The target was a MecI family transcriptional regulator from Micrococcales.

Target sequence: MGELERKIMDLLWDADGSLSAQEIREALVDGDASKPDTYPAITTILTVLKRLQRKDLLIRLGSKRPYRYSPSRPRAEHMASLMHEVLQASSEREAVLAMFVSNVGSSDTETLRRLLREQAG

Starting nanobody, numbered sequentially along the chain: EVQLVESGGGLVQPGRSLTLSCAASGFTRSTSFMGWYRQAPGKQRELVAAINGGRRIYADSVKGRFTISRDNAKNSIYLQMNSLRPEDTALYYCAARLFLGKDLYWGQGTQVTVSS

This is the structural model for those sequences.
């Protein structure tokens, strides 16, 4: 996922509801304090939104312009789906899990232990 | 087998209200998305309202008039439609996606007709 795509998805995940392309554009300016006068053209935003929609990362609301957009999945579900795809694609699932577990912080380790204990439960 | 069964459609006068219901059965996992779509003759199917990971979303054309709700105990969602207008006339479909699922499951639809 490119940098602009990630920024747009973060805006959509952080919003309370849906956003229009213009609202996304304006929010990119507000969220990039290092470049306050620079933001993509509306046509660029629309092109990226169409690409994200084709990837099933967002849904378009409404039957007429201006359209509004919302993520297809909550951020946590999206992240879980990526983890699932990586594990399913790997012929070395145990090794991948071992390396992941070896590099998590103590807070995440405690969370994993609790969740696995509850699942076995 | 996952099944979605809509009910509550009918013929109503403008300004009146209807409640649509969607009963879901056969789900082996929790749903991440449940929602209502509608399709009028000659038009594309459009999302009207949904519950997506606890977030309620609405199309602009229905915001403030329609309310989606969910009863987890009955595995059902509802669409309260107030201040109905002739342009709300459509076949209304319930849709759901399982957690981590790729595809939407669809009901057969329930007709809502708003006419004097």
């Amino acid at each position: 996922m490119g940098e602009l795509e990630r920024k747009i998805m973060d805006l959509l995940w952080d919003a309370d509801g849906s956003l229009s392309a213009q609202e996304i554009r304006e929010a990119l300016v507000d969220g990039d304090a290092s470049k306050p006068d620079t933001y993509p053209a509306i046509t660029t935003i629309l092109t990226v939104l169409k690409r994200l929609q084709r990837k099933d990362l967002l849904i378009r609301l409404g039957s007429k312009r201006p359209y509004r957009y919302s993520p297809s999945r909550p951020r946590a579900e999206h992240m879980a789906s990526l983890m699932h795809e990586v594990l399913q694609a790997s012929s070395e699932r145990e090794a991948v899990l071992a390396m992941f577990v070896s590099n998590v912080g103590s807070s995440d380790t405690e969370t994993l232990r609790r969740l696995l204990r509850e699942q076995a439960g | 087998e996952v099944q979605l069964v809509e009910s509550g459609g009918g013929l109503v006068q403008p300004g009146r209200s209807l409640t649509l219901s969607c009963a879901a059965s056969g789900f082996t996992r929790s749903t991440s998305f449940m929602g209502w779509y509608r399709q009028a003759p000659g038009k594309q199917r459009e999302l009207v309202a949904a519950i997506n990971g606890g977030r309620r979303i609405y199309a602009d054309s229905v915001k403030g008039r329609f309310t989606i709700s969910r009863d987890n105990a009955k595995n059902s969602i509802y669409l309260q439609m107030n201040s109905l207008r002739p342009e709300d006339t459509a076949l209304y479909y319930c849709a759901a996606r399982l957690f981590l699922g790729k595809d939407l499951y669809w009901g057969q639809g329930t007709q809502v007709t708003v006419s004097s």

All the structures and binding outcomes described here were computed, not measured.

Looking at L98E in CDR3, the predicted binding verdict was neutral. The leucine had only grazed target E77, and the glutamate did no more than brush target R73 and E77. Binder F99 took over the contact with target A80 from L100, while binder R55 gained a hydrogen bond to the backbone of target G17 and binder E46 lost its bond to that of target S63. Position 98 seemed too peripheral for the new charge to matter, and the starting design remained the baseline.

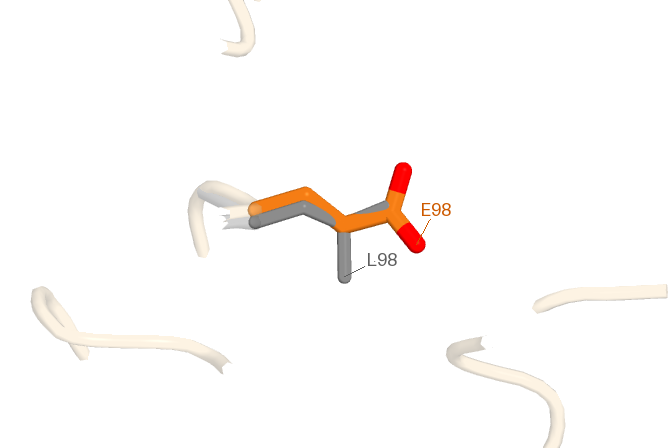
Close-up of L98E, with the old side chain gray and the new one orange; target residues, blue in other close-ups, are too distant to be drawn. The close-ups each come from a single predicted structure, whose polar contacts are dashed; the description keeps to bonds found in a majority of the models.

The predicted consequence of L100Y, also in CDR3, was preserved binding. The leucine had rested against A80 and S81 on a target helix, with its backbone hydrogen-bonded to target E77. Tyrosine lost that bond but kept the packing, which suggested that a ring could cover this patch about as well. Binder K102 also gained a salt bridge to target E85, and binder E46 a contact with target G62, but the baseline stayed as it was.

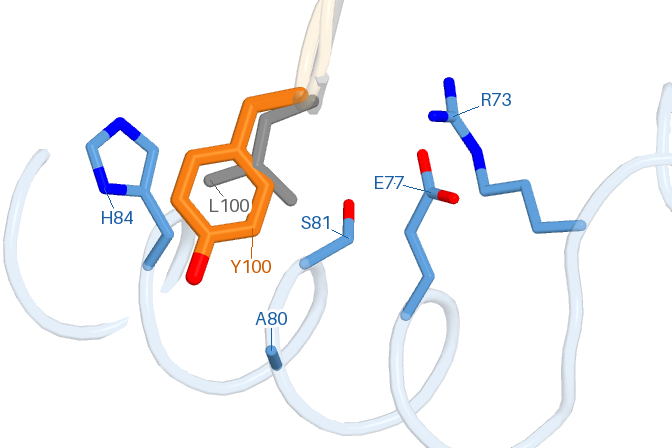
L100Y beside target R73, E77, A80, S81 and H84.

For binding to the target, R97S in CDR3 was predicted to be very harmful. The arginine had hydrogen-bonded to the backbone of target S72 and lain against target R73, despite their like charges. The mutant could not be placed reliably on the target, so there were no new contacts to read. Serine was probably too short to reach this loop, and the mutation was dropped.

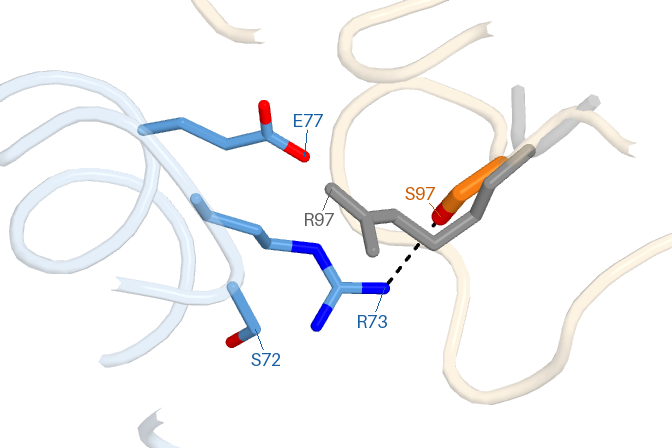
R97S with target S72, R73 and E77.

With R97Y, the computed verdict was strongly unfavorable. Again no dependable binding mode emerged. Bulk alone apparently could not replace arginine, whose flexible chain and hydrogen-bond donors suit an exposed backbone carbonyl such as that of target S72. The baseline kept R97.

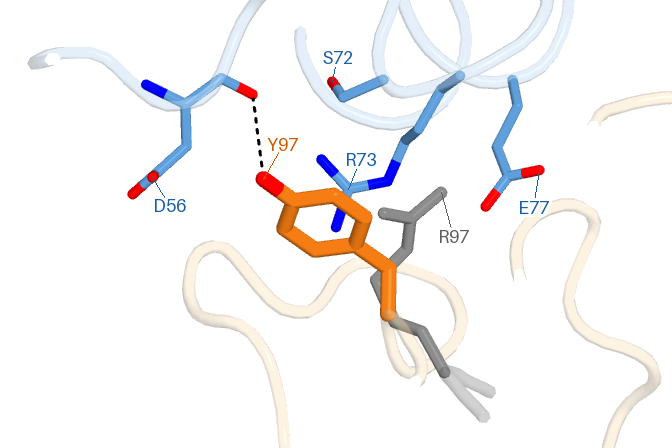
R97Y with target D56, S72, R73 and E77.

The consequence of R55Y/L100H was greatly weakened binding in the prediction. In CDR2, R55 had donated hydrogen bonds to the backbone of target L12, W13 and A15, where a helix gives way to a loop. Carbonyls at the end of a helix are natural partners for arginine, and a tyrosine hydroxyl could hardly serve them all. Histidine meanwhile put a more polar group where leucine had met target A80 and S81. The resulting complex was too uncertain to interpret, neither mutation could be blamed separately, and both were discarded.

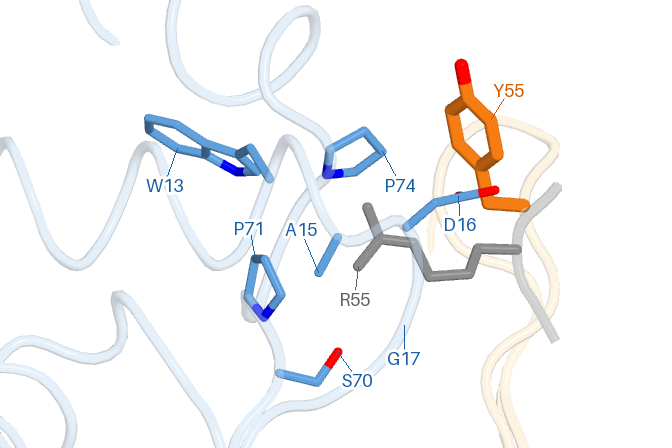
R55Y among target W13, A15, D16, G17, S70, P71 and P74.

For modelled binding, G53R/R97E was severely harmful. G53 in CDR2 had only skimmed target P74, and the double mutant had no trustworthy placement. A glutamate at 97 might look attractive beside target R73, but it cannot donate the hydrogen bond that arginine made to the target S72 backbone. That reading fitted the other replacements of R97, although a bulky arginine at 53 may have added to the damage. The baseline was unchanged.

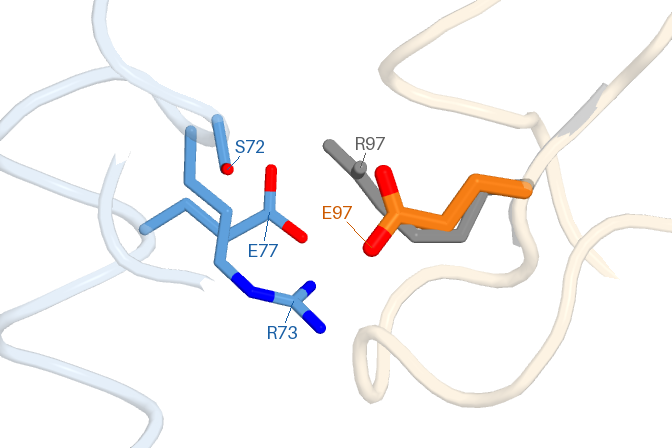
R97E, laid onto the earlier design's pose, with target S72, R73 and E77.

Looking at F99P in CDR3, the predicted verdict was favorable. Phenylalanine had leaned on target E77, whereas proline scarcely reached it. The gains lay elsewhere: framework L47 formed a backbone-to-backbone hydrogen bond with target G62, framework E46 settled against the same glycine, and A59 in CDR2 met target L61. Proline restricts the backbone, so it may have shaped CDR3 in a way that let the whole nanobody sit better. This design became the baseline.

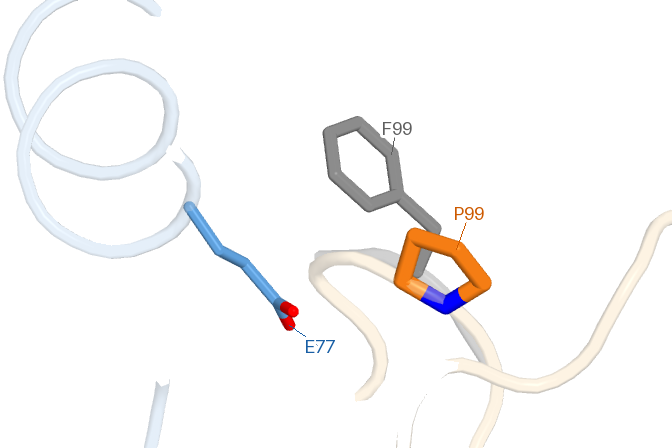
F99P next to target E77.

F33E in CDR1 resulted in much weaker predicted binding. The phenylalanine had made only marginal contact with target I59, and the mutant found no convincing orientation. So slight a contact did not explain so large a loss. Possibly a charge was poorly tolerated beside the hydrophobic isoleucine, or the ring supported the nanobody's own loops. F33 was retained.

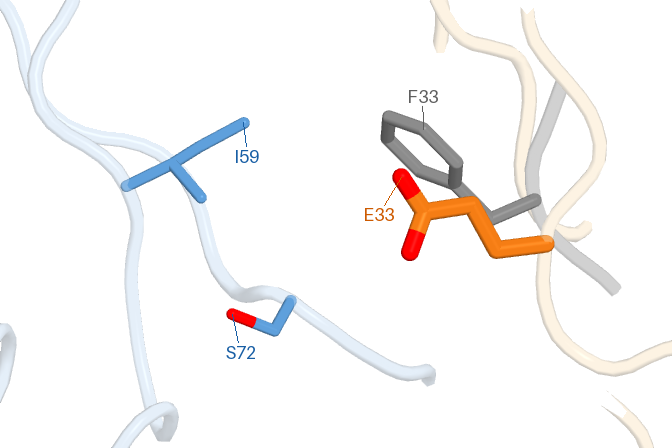
F33E with target I59 and S72.

For binding to the target, Y58P/L100Q was computed to be highly damaging. Y58 in CDR2 had lightly touched target S18, L61 and R68, while L100 had engaged the target helix at E77, A80 and S81. No reliable complex was obtained for the mutant. Proline, lacking a backbone NH, could have disturbed the strand leaving CDR2, and glutamine could have weakened the packing on the helix, but the two effects were not separable. Neither mutation was carried forward.

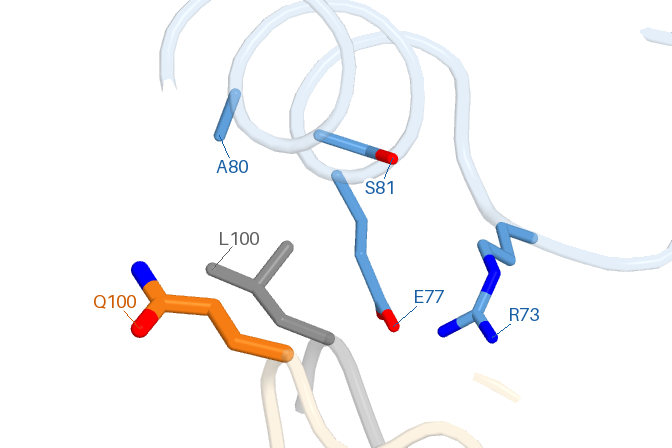
L100Q, superimposed on the earlier design's pose, with target R73, E77, A80 and S81.

On N52S in CDR2, the modelled verdict was sharply unfavorable. Asparagine had hydrogen-bonded to the backbone of target P71 and S72, the stretch also held by binder R97. With serine, the nanobody's position became uncertain. Being polar was apparently not enough, and the shorter side chain probably could not span the gap. N52 stayed in the baseline.

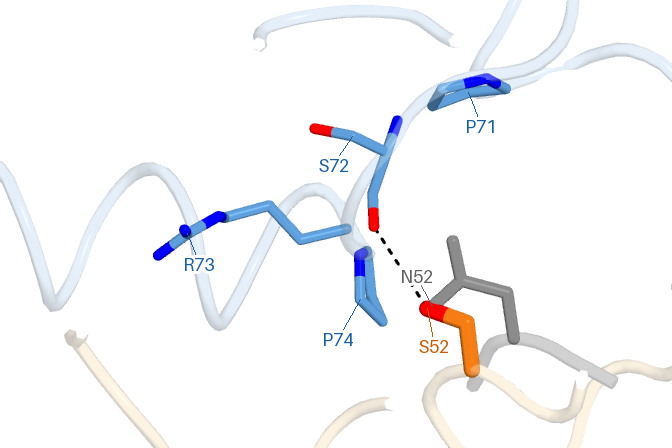
N52S alongside target P71, S72, R73 and P74.

The expected consequence of R56K in CDR2 was essentially unchanged binding. Arginine had just brushed target G17, and lysine made no persistent contact. A swap that conserved charge at the edge of the interface presumably had little to disturb, and it was not adopted.

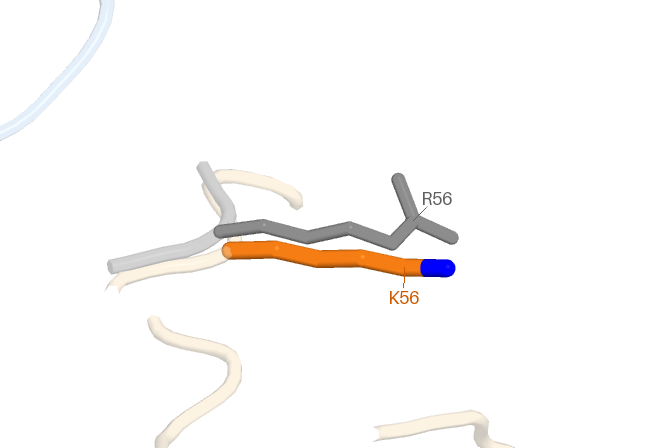
R56K, with no target residue near enough to be drawn.

For predicted binding, I57S in CDR2 was beneficial. Isoleucine had sat against target G17, L61 and S70. Serine kept the contact with L61 and formed a hydrogen bond to S70, while binder R97 gained a further hydrogen bond to target S72. A small polar group seemed to suit this spot because it gave target S70 a partner that a hydrocarbon side chain could not provide. I57S joined F99P in the baseline.

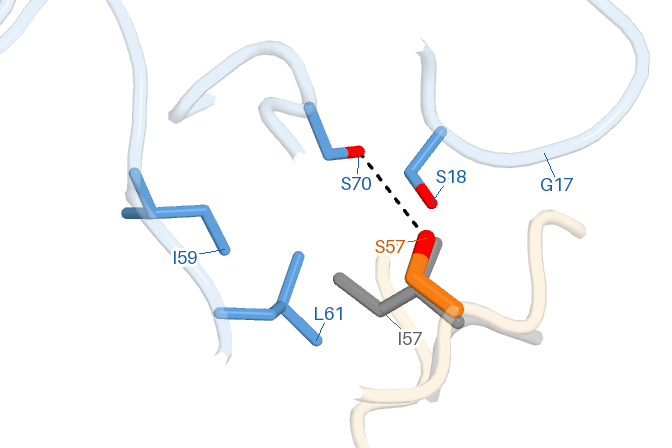
I57S with target G17, S18, I59, L61 and S70.

Looking at S57D, the computed verdict was neutral. Aspartate preserved both the packing against target L61 and the hydrogen bond to target S70, and it added a bond to the backbone of target S18. However, binder R55 lost its bond to the target W13 backbone and its contact with target P71, and binder F33 slipped off target I59. The gains and losses may have cancelled, and the baseline kept serine.

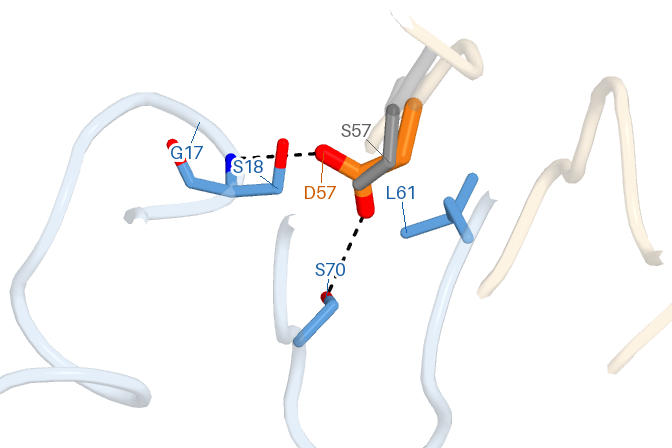
S57D with target G17, S18, L61 and S70.

The consequence of L100R was weakened binding in the model. Leucine had covered target E77, A80 and S81, with its backbone bonded to E77. Arginine gave all of this up and lay against target H84 instead, and binder R97 lost its added hydrogen bond to target S72. Since tyrosine had shed the E77 bond without penalty, losing the packing around target A80 and S81 was the likelier cause. The mutation was set aside.

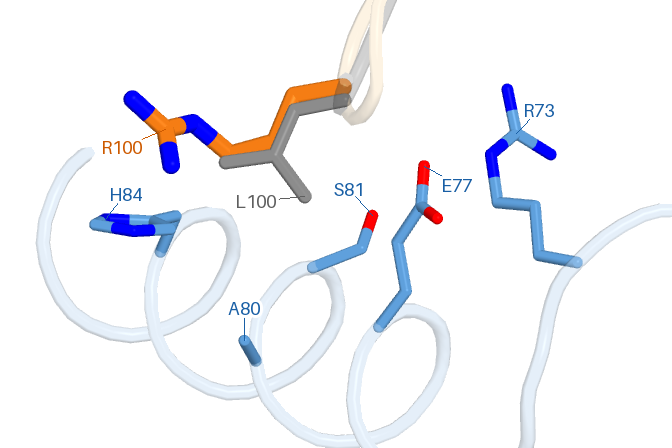
L100R with target R73, E77, A80, S81 and H84.

For binding to the target, S57Y was predicted to be harmful. The ring spread across target G17, S18, L61, S70 and P71 but did not reproduce serine's hydrogen bond to S70. Nearby, binder R55 lost its bonds to the backbone of target L12 and G17, along with its packing against G17. The broader contact apparently came at the expense of more valuable polar interactions, and S57 remained.

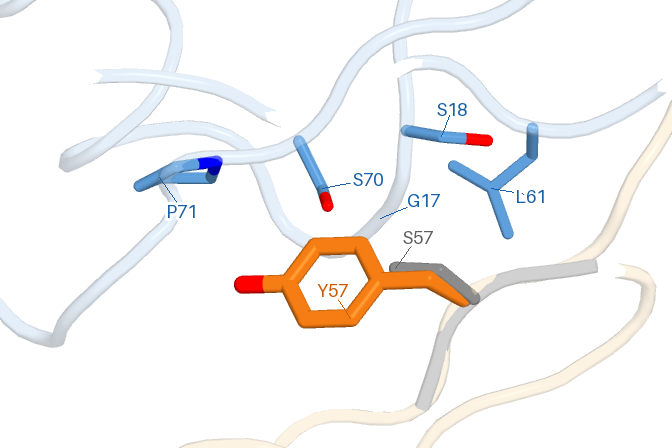
S57Y among target G17, S18, L61, S70 and P71.

With R29V/G53V, the predicted verdict was favorable. Position 29 in CDR1 had no lasting contact with the target as either arginine or valine, and position 53 only grazed target P74 before and after. Binder N52 even lost its hydrogen bond to the target P71 backbone, so the contacts did not explain the improvement. An effect on loop conformation was possible, but neither valine could be credited alone. Both entered the baseline.

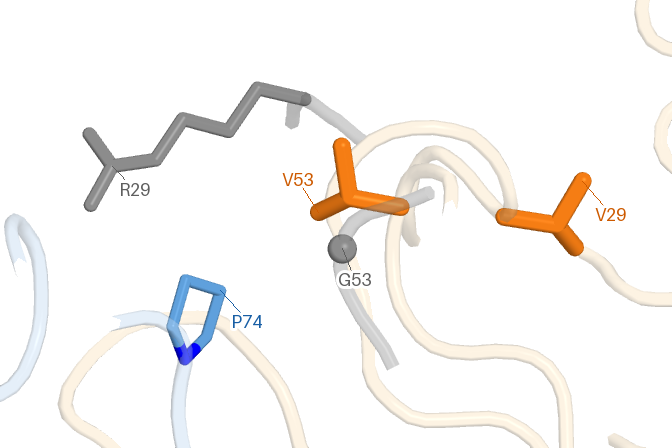
R29V/G53V, with target P74.

The modelled consequence of S57T was weaker binding. Threonine pressed against target G17, S18, L61 and S70 but, despite its hydroxyl, made no hydrogen bond to S70. Framework D60 also lost contact with target P66. The extra methyl group may have turned the hydroxyl away from its partner, consistent with serine and aspartate, which made that bond, ranking above isoleucine and tyrosine, which did not. The baseline kept S57.

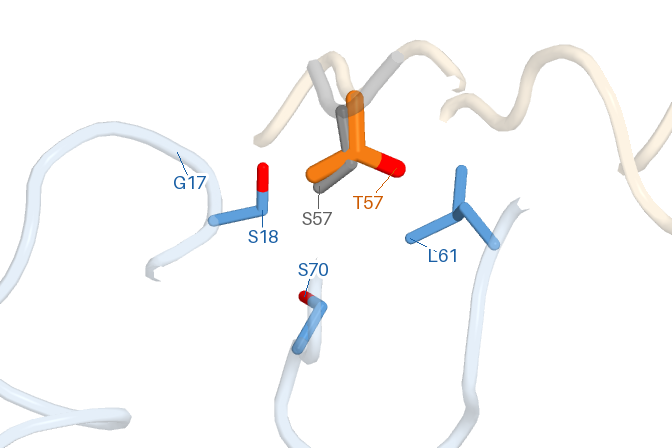
S57T with target G17, S18, L61 and S70.

The best design overall carried R29V/G53V/I57S/F99P and was predicted to bind far better than the starting nanobody.

Its sequence: EVQLVESGGGLVQPGRSLTLSCAASGFTVSTSFMGWYRQAPGKQRELVAAINVGRRSYADSVKGRFTISRDNAKNSIYLQMNSLRPEDTALYYCAARLPLGKDLYWGQGTQVTVSS

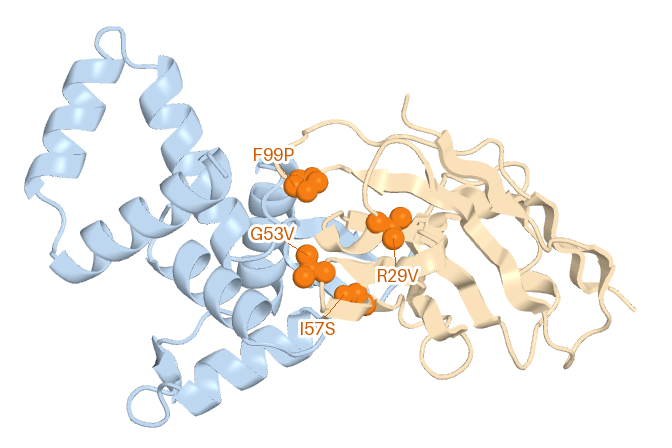
The whole final complex, with the target pale blue, the binder pale orange and the side chains of R29V/G53V/I57S/F99P as orange spheres.

Taken together, the predictions favored a binder that offered hydrogen bonds to this target's exposed backbone. In the best design, binder R55 engaged target L12, W13, A15 and G17, while binder N52 and R97 converged on target S72. These positions appeared to need donors of the proper reach: asparagine at 52, arginine at 97 even beside target R73, and probably arginine at 55, although that was only changed as part of a pair. At binder position 57, the preference was for a small polar residue, serine or aspartate, able to bond to target S70 while resting on target L61.

On one side of that polar center, the models favored leucine or tyrosine at binder position 100 against the target helix near S81, and proline over phenylalanine at 99, with the backbone of binder G101 bonded to target R73. On the other, binder F33, L47 and A59 covered the hydrophobic target residues I59 and L61. The framework added hydrogen bonds from L47 and E46 to target G62 and S63, and a salt bridge from D60 to target R68, though none of these framework positions was varied. The predictions argued against replacing binder R97, shortening N52, putting an acid at 33 or arginine at 100, and filling position 57 with a branched or aromatic side chain that gave up the hydrogen bond to target S70.